Mutating an antibody Fv against a PAS fold-4 protein

The target is a PAS fold-4 domain-containing protein from Geovibrionaceae: MENKNTKTEEQVLEAFHMMWDEYPSPVMLLSRRHDIITVNKAANTMGIPKGIKCHELTPGVSHAKYCRAAEALKTKTATRAVCKLETTEQVIDSYWIPVHEGGGYLLHFGNDITEYADDSLFA

The starting Fv, with its heavy chain (HC) and light chain (LC) each numbered sequentially, is: VH: QVQLVQSGAEVKKPGASVKVSCKVSGYPLRKTAIHWVRQAPGKGLEWMGGFPFYLGLKIYAQKFQGRVTMTEDTSTDTAYMELSSLRSEDTAVYYCATPNPTIGNAWIIDPWGRGTLVTVSS VL: QSALTQPPSASGSPGQSVTISCTGTSSDDHLIESISWYQQHPGKAPKLMIYEVSKRASGVPDRFSGSKSGNTASLTVSGLQAEDEADYYCSSYDSDINELVFGTGTKVTVL

Predicted complex (target, then binder):
């Protein structure tokens, strides 16, 4: 049974940029295969490229330990993880959000919460 | 004040490789990016590659894929660009540059190193 | 071929204004929205003058200004001085190919 309300890629891209281009932190639109399809203005200014896998942004880091993208796709509900990036010492509060009627696209962003984090987040 | 100090001029024969260094001071290399840009004599600026996102990911301009390798040593705050299979057309000044930390945009580069002349001649 | 095209030269007398264009390809209007401009004197490294179309870099005099219209960005140097004689390059990140692009360059001559 097909959902006739499933949005096309073009509709998802347009909505993404309409809603997120002015958000002051990096936001990415991912395919169900975790390709970075497009990014908002903040992500672009940070140098996050399109057309690669999301995990390639942090080579040498165990992506499986904290990535919740596959779970979000499977459950069709948002997932969240807080992680500490060993290379930069940043603490990132990350979300993966299935696009409503979006055919497997994910909204993904992380907010740097380093100055607010304490060790209890990682105990 | 970020400063970039590049290695000295080099003369190479066709088919050789060259490795140019760029030492960063005034800001930790692990928290910035390095772009590599070359300029043949009398010609325009040509981006070769570098970081757009921290030191772990490298992006190379398509023209140089397979011939260029960019590496870093964060213990010495030094970045390197190595270009192999040199040809006479690779004679150029090779610049390193970093994003301006005050502007906060990876693609707006300031300051630049003074450049390293690489001459490829038979 | 560069996706950003500039005239090869421009000239003006001291005190006049010179405007340099930087034109994207017809399909790449996004390049013009984030244009930077670099000045390069002979034998020297480039220096950032303008970023994000119209913002002046620190220490750049008010006589340097940037603008855009349609698929063309412009750098205007008013009150032209001898030291403004240099090569000028526009630049923008092309997110479609993940490359930083430089324009073809413009030599400005002060007459």
């Amino acid at each position: 049974m097909e959902n006739k309300n499933t949005k096309t890629e073009e509709q998802v891209l347009e909505a993404f940029h309409m809603m997120w281009d002015e958000y002051p932190s990096p936001v990415m639109l991912l395919s169900r295969r975790h390709d970075i399809i497009t990014v908002n203005k903040a992500a672009n200014t940070m140098g996050i490229p399109k057309g690669i896998k999301c995990h390639e942004l942090t080579p040498g880091v165990s992506h499986a330990k904290y990535c919740r993208a596959a779970e979000a796709l499977k459950t069709k509900t948002a997932t969240r993880a807080v992680c500490k990036l060993e290379t930069t010492e940043q603490v990132i509060d990350s979300y993966w959000i299935p696009v409503h009627e979006g055919g497997g696209y994910l909204l993904h962003f992380g907010n740097d919460i380093t100055e607010y984090a304490d060790d209890s987040l990682f105990a | 004040q970020v400063q970039l100090v590049q290695s000295g001029a080099e003369v190479k024969k066709p088919g050789a490789s060259v490795k140019v260094s760029c030492k960063v001071s005034g800001y930790p290399l692990r928290k910035t990016a390095i772009h590599w840009v070359r300029q043949a004599p009398g010609k325009g600026l040509e981006w070769m590659g570098g970081f757009p996102f921290y030191l772990g990911l490298k992006i190379y301009a398509q023209k140089f894929q397979g011939r260029v390798t960019m590496t870093e040593d964060t213990s010495t705050d030094t970045a390197y660009m190595e270009l192999s299979s040199l040809r006479s057309e690779d004679t150029a000044v090779y610049y390193c540059a970093t994003p301006n930390p005050t502007i906060g945009n990876a693609w707006i580069i300031d300051p630049w190193g003074r450049g390293t002349l690489v001459t490829v001649s038979s | 071929q560069s996706a950003l095209t500039q005239p090869p030269s421009a000239s003006g007398s001291p005190g006049q204004s010179v405007t340099i264009s930087c034109t994207g390809t017809s399909s790449d209007d996004h390049l013009i929205e984030s244009i930077s401009w670099y000045q390069q004197h002979p034998g020297k490294a480039p220096k950032l003058m303008i970023y994000e179309v119209s913002k002046r870099a620190s220490g750049v005099p008010d006589r340097f200004s940037g603008s855009k219209s349609g698929n063309t960005a412009s750098l205007t140097v008013s009150g032209l001085q001898a030291e403004d004689e240099a090569d000028y390059y526009c630049s923008s990140y092309d997110s479609d190919i993940n490359e930083l692009v430089f324009g073809t360059g413009t030599k400005v001559t002060v007459l």

All structures and effects described here come from computation, and none was measured in an experiment.

1. What do LC S95D and LC E99D do together? In CDR-L3, Ser95 only grazes target Asn44 and Lys50, and Glu99 has no lasting contact. Prediction: The calculation favors this mutant, which becomes the parent sequence. LC Asp95 hydrogen-bonds to target Asn44 and lies against Lys50, forming a salt bridge, while LC Asp99 stays unengaged. Reaching the lysine is the likely benefit, although the two mutations are not tested separately.

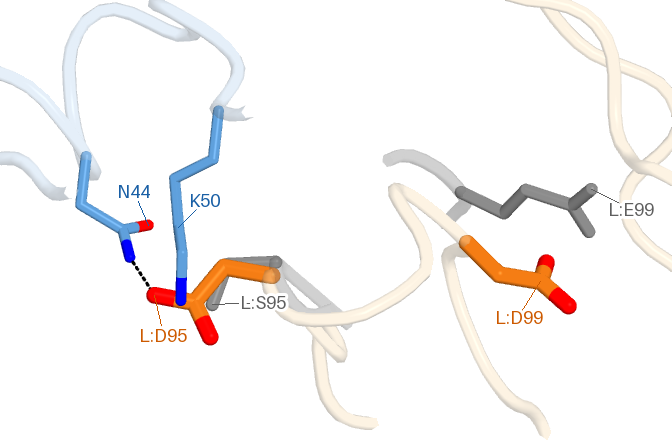
LC S95D and E99D appear with target Asn44 and Lys50, with old side chains gray, new ones orange and target residues blue. These views use one predicted model apiece and draw its polar contacts as dashes; some don't hold up in repeat predictions, and the text doesn't count them.

2. What happens with HC N105Y and LC Y93R? Asn105 in CDR-H3 rests on target Thr45, and Tyr93 in CDR-L3 on target Asn44. Prediction: The pair is strongly disfavored. No reliable binding arrangement emerges, so there are no new contacts to explain the result.

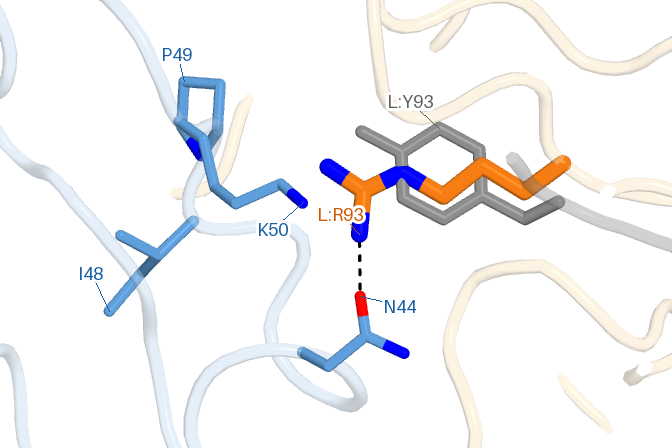
LC Y93R is shown with target Asn44, Ile48, Pro49 and Lys50.

3. What if HC N105Y comes with HC I59L instead? Ile59 in CDR-H2 touches target Pro49, while HC Asn105 meets target Thr45. Prediction: This mutant is disfavored by the calculation. Both new side chains keep those partners, and HC Tyr54 leaves target Pro59. A bulky ring may suit the helical Thr45 less than a small amide does, but the contacts offer no clear cause.

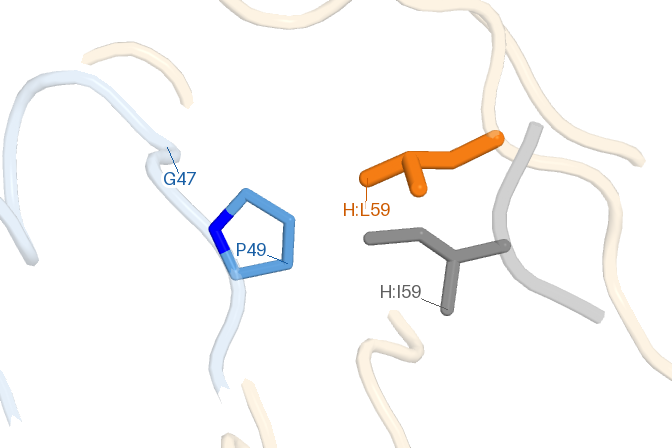
HC I59L is shown beside target Gly47 and Pro49.

4. How do HC L57F and LC D95L fare? Leu57 in CDR-H2 contacts target Pro49 and Ile52, and LC Asp95 bonds to target Asn44 and Lys50. Prediction: The calculation is about indifferent, and the parent sequence stays. HC Phe57 also reaches target Glu56 and Leu57. LC Leu95 gives up the polar bonds but lies against target Val39, Pro49 and Lys50, so added nonpolar contact may offset the loss.

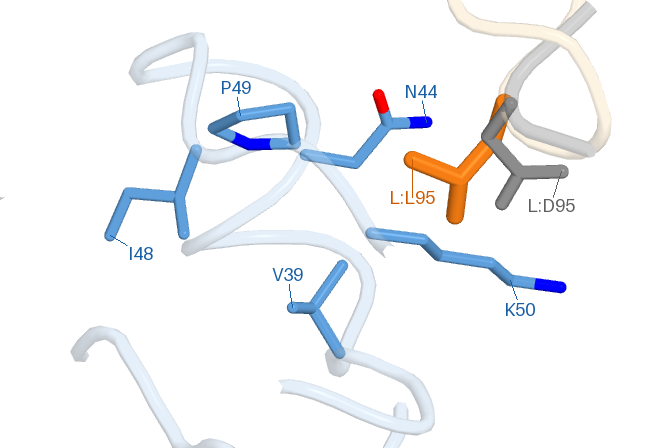
LC D95L appears among target Val39, Asn44, Ile48, Pro49 and Lys50.

5. What follows from HC F53V with HC N105R? Phe53 in CDR-H2 covers target Met46, Gly47, Ile48 and Leu57, and HC Asn105 touches target Thr45. Prediction: The calculation disfavors the combination. HC Val53 makes no lasting contact, although HC Tyr54 and Leu55 take up target Met46 and Ile48. HC Arg105 still meets Thr45. Either the missing ring or the long, charged arginine could be responsible.

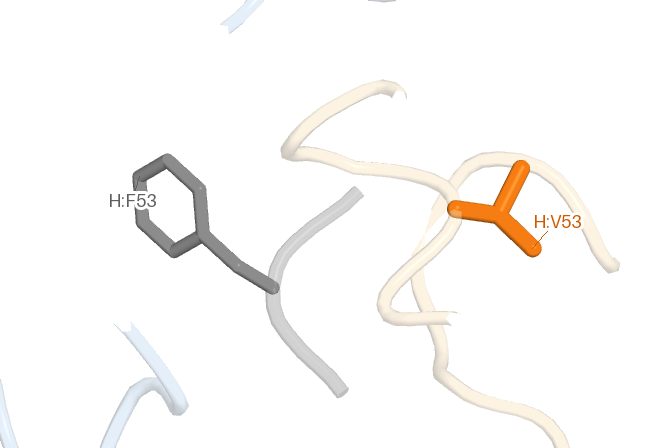
HC F53V is shown with the old binder laid onto the new pose and no target residue near enough to draw.

6. Does HC R30T matter? Arg30 in CDR-H1 has no persistent partner on the target. Prediction: It is neither favored nor disfavored, and is not kept. HC Thr30 also stays clear of the target, which probably explains why removing the charge changes so little.

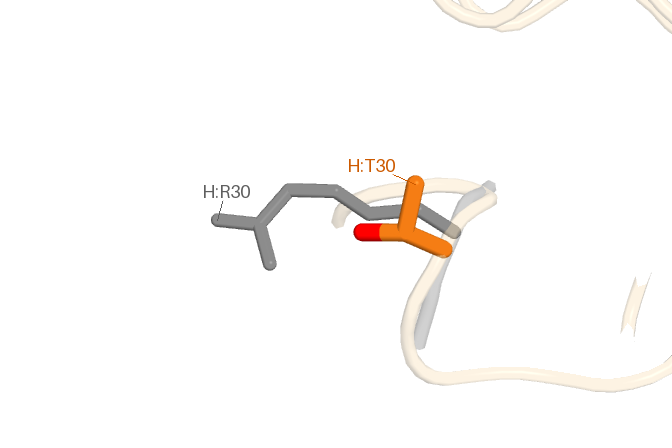
HC R30T is shown with no target residue close enough to draw.

7. What about HC P52I with LC I35L? Pro52 in CDR-H2 just brushes target Met46 and Gly47, while Ile35 in CDR-L1 has no steady partner. Prediction: Favored by the calculation, this mutant becomes the parent sequence. HC Ile52 settles on target Gly47, and LC Leu35 stays off the target. HC Phe53 leaves target residues 46 to 48, while HC Tyr54 and Leu55 meet Met46, with Tyr54 hydrogen-bonding to its backbone. Glycine leaves room that isoleucine plausibly fills, though the LC mutation may contribute.

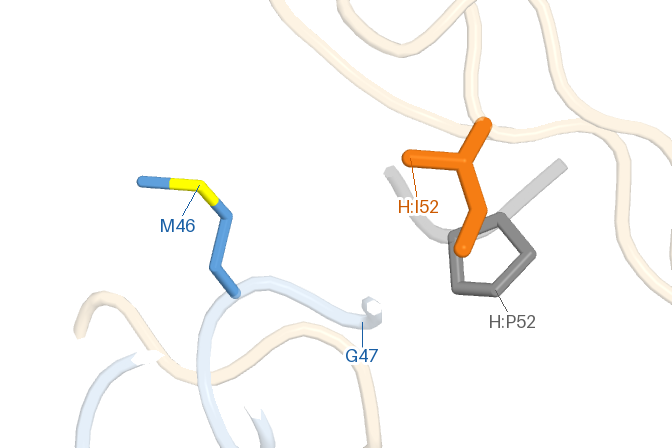
HC P52I appears with target Met46 and Gly47, the old binder laid onto the new pose.

8. How does the interface respond to HC R30Y and LC N98D? HC Arg30 now skims target Thr87 and Thr88. Asn98 in CDR-L3 touches target Pro49 and hydrogen-bonds to the Lys50 backbone. Prediction: The calculation strongly disfavors this mutant. HC Tyr30 rests on target Thr88, but LC Asp98 loses the hydrogen bond and scarcely reaches Pro49, which HC Ile59 also leaves. Aspartate lacks asparagine's side-chain hydrogen-bond donor, a possible cause that this pair does not isolate.

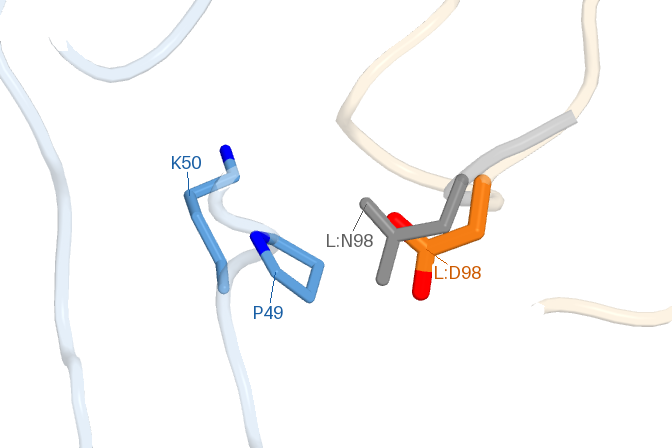
LC N98D is shown beside target Pro49 and Lys50.

9. What comes of HC A33V and HC L55F? Ala33 in CDR-H1 has no lasting contact. Leu55 in CDR-H2 lies on target Met46, Gly47 and Ile48 and shares a backbone hydrogen bond with target Thr58. Prediction: The result is about even, so the parent sequence stands. HC Val33 stays unengaged. HC Phe55 touches target Met46, Ile48, Leu57 and Thr58 without the backbone bond, apparently trading one set of contacts for a comparable one.

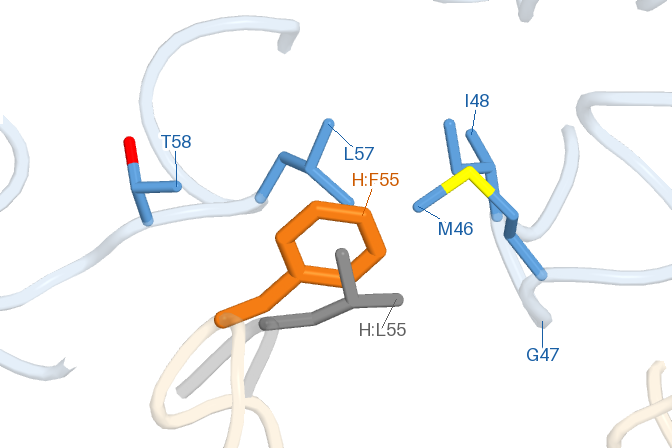
HC L55F appears with target Met46, Gly47, Ile48, Leu57 and Thr58.

10. What does HC G104D do alone? Gly104 in CDR-H3 makes only glancing contact with target Thr45. Prediction: It is strongly disfavored by the calculation. HC Asp104 forms a salt bridge and a backbone hydrogen bond with target Lys50, but the Fv sits differently. The original fit may need glycine's small size or flexibility, and a new salt bridge need not repay its disruption.

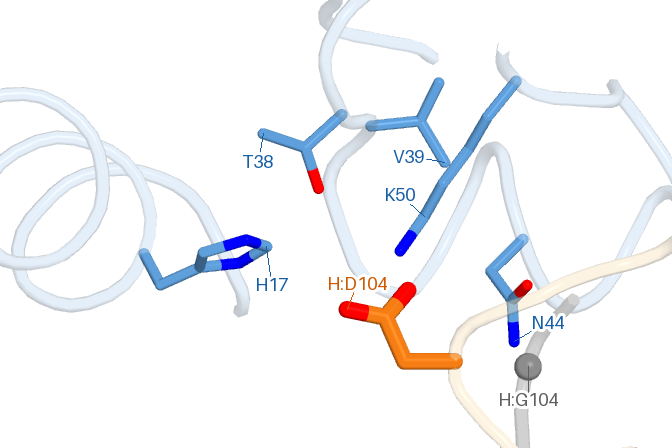
HC G104D appears with target His17, Thr38, Val39, Asn44 and Lys50, the old binder laid onto the new pose.

11. Where do HC L57V and LC D96N lead? HC Leu57 contacts target Pro49 and Ile52, and Asp96 in CDR-L3 forms a salt bridge with target Lys50. Prediction: The calculation disfavors them by a wide margin. The binding arrangement changes, with HC Val57 on target Leu57 and LC Asn96 disengaged. The lost charge, the shorter hydrophobic side chain or both probably unseat the Fv.

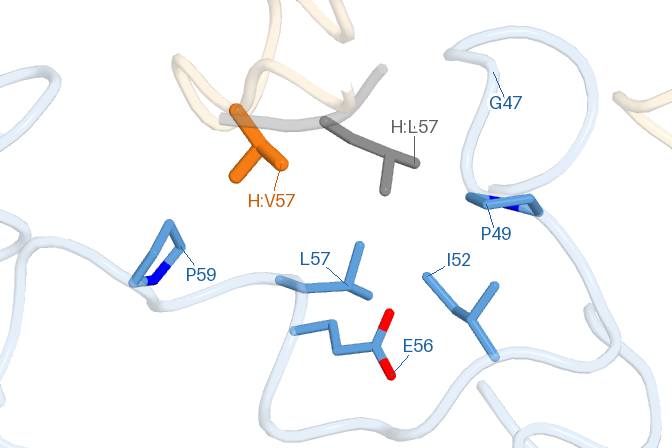
HC L57V is shown with target Gly47, Pro49, Ile52, Glu56, Leu57 and Pro59.

12. What is the effect of HC G56F with LC D95Q? Gly56 in CDR-H2 grazes target Glu56 and Pro59, while LC Asp95 hydrogen-bonds to target Asn44 and touches Lys50. Prediction: The calculation shows no real preference, and neither mutation is kept. HC Phe56 reaches target Thr87. LC Gln95 loses the Asn44 bond but stays against Lys50, suggesting that contact with the lysine may matter more here than charge.

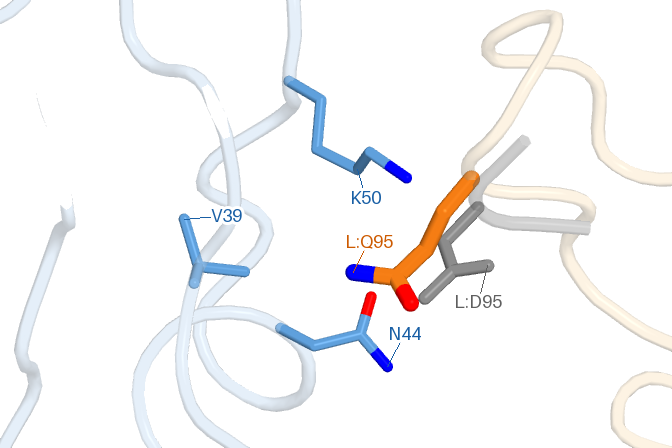
LC D95Q is shown with target Val39, Asn44 and Lys50.

13. How do HC I52Y and HC L55V compare with the parent sequence? HC Ile52 sits on target Gly47, and HC Leu55 spans target Met46 to Ile48 and bonds to the Thr58 backbone. Prediction: They are heavily disfavored. The model cannot place the Fv reliably, so it is only a guess that tyrosine crowds Gly47 or that valine falls short of the hydrophobic patch.

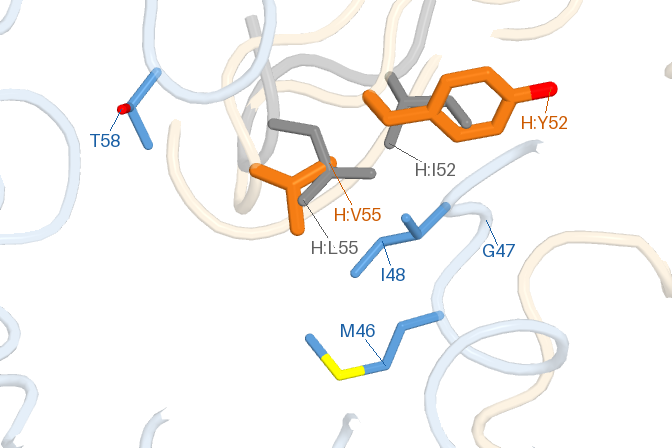
HC L55V and I52Y appear with target Met46, Gly47, Ile48 and Thr58.

14. What does HC W107S change? Trp107 in CDR-H3 hydrogen-bonds to the backbone of target Asn44 and lies over Gly47. Prediction: This single mutation is disfavored by the calculation. HC Ser107 keeps neither contact, and HC Leu55 leaves target Met46. Serine can donate a hydrogen bond, but it seems too short to replace the indole.

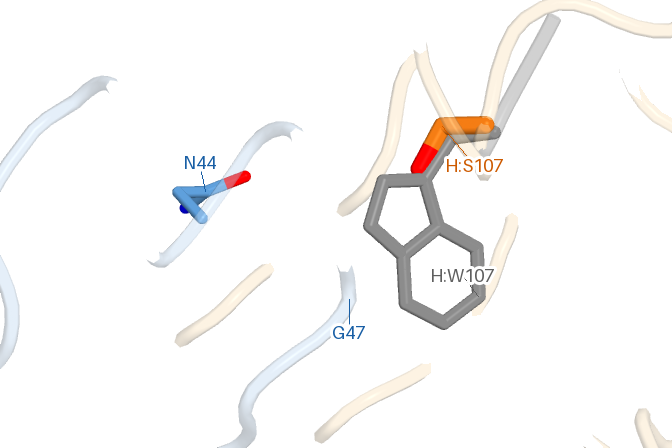
HC W107S is shown beside target Asn44 and Gly47.

15. And HC W107I, together with HC R30S? HC Trp107 engages target Asn44 and Gly47, while HC Arg30 brushes target Thr87 and Thr88. Prediction: The calculation strongly disfavors the pair. HC Ile107 has no stable contact, HC Ser30 only skims target Thr88, and LC Asp95 loses its bond to Asn44. Hydrophobicity alone apparently cannot replace a flat ring with a donor, though the HC 30 mutation may add to the cost.

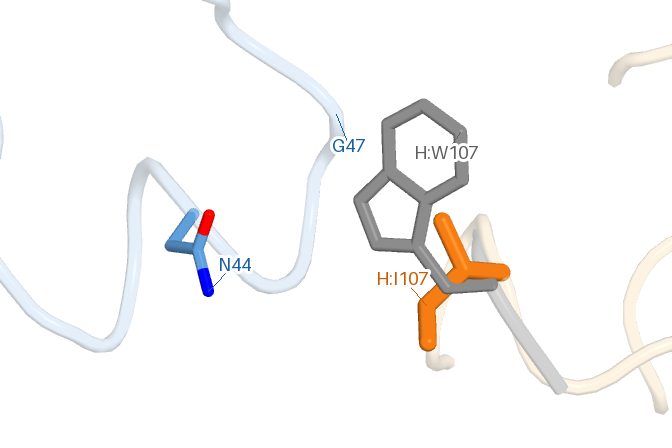
HC W107I is shown beside target Asn44 and Gly47.

16. Does HC N100P make a difference? Asn100 in CDR-H3 has no persistent contact with the target. Prediction: The mutant is favored by the calculation and becomes the parent sequence. HC Pro100 has no steady partner either, so contacts do not explain the gain. Proline restricts the backbone and may hold the loop in a suitable shape.

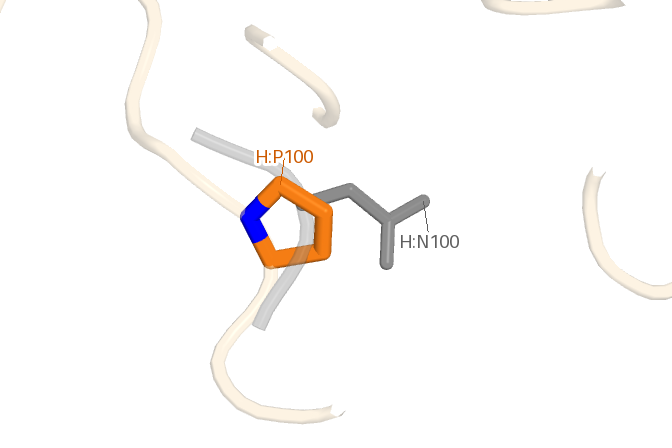
HC N100P is shown with no target residue close enough to draw.

The best design carries HC P52I and N100P with LC I35L, S95D and E99D. The calculation strongly favors it over the start and models its interface with confidence. Its sequence is: VH: QVQLVQSGAEVKKPGASVKVSCKVSGYPLRKTAIHWVRQAPGKGLEWMGGFIFYLGLKIYAQKFQGRVTMTEDTSTDTAYMELSSLRSEDTAVYYCATPPPTIGNAWIIDPWGRGTLVTVSS VL: QSALTQPPSASGSPGQSVTISCTGTSSDDHLIESLSWYQQHPGKAPKLMIYEVSKRASGVPDRFSGSKSGNTASLTVSGLQAEDEADYYCSSYDDDINDLVFGTGTKVTVL

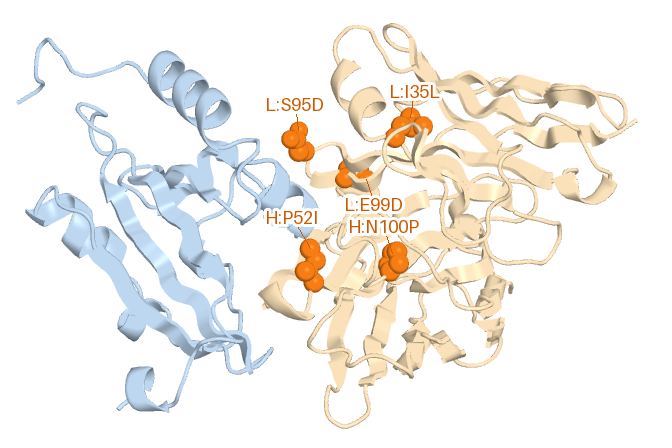
The whole final complex shows the target in pale blue, the binder in pale orange and side chains that differ from the start as orange spheres.

What, then, does this target want? The predictions favor a binder that covers target Asn44 to Lys50 and hydrogen-bonds to its backbone through HC Trp107, Ala106 and Tyr54 and LC Asn98. They favor hydrophobic side chains in CDR-H2: HC Ile52 on target Gly47, HC Leu55 on Gly47 and Ile48, and HC Leu57 and Ile59 on Pro49. Mutants with phenylalanine at HC 55 or 57 are tolerated. Target Lys50 pairs with the acidic LC Asp95 and Asp96, although mutants with leucine or glutamine at LC 95 hold level. In CDR-H3, the preferred residues include proline at HC 100, glycine at 104 and asparagine at 105.

The clearest changes to avoid are replacing HC Trp107 with a smaller residue and putting aspartate at HC 104. On evidence from paired mutations only, the predictions also disfavor tyrosine or arginine at HC 105, tyrosine at HC 52, valine at HC 53, 55 or 57, arginine at LC 93, loss of the charge at LC 96, and an acid in place of the amide at LC 98.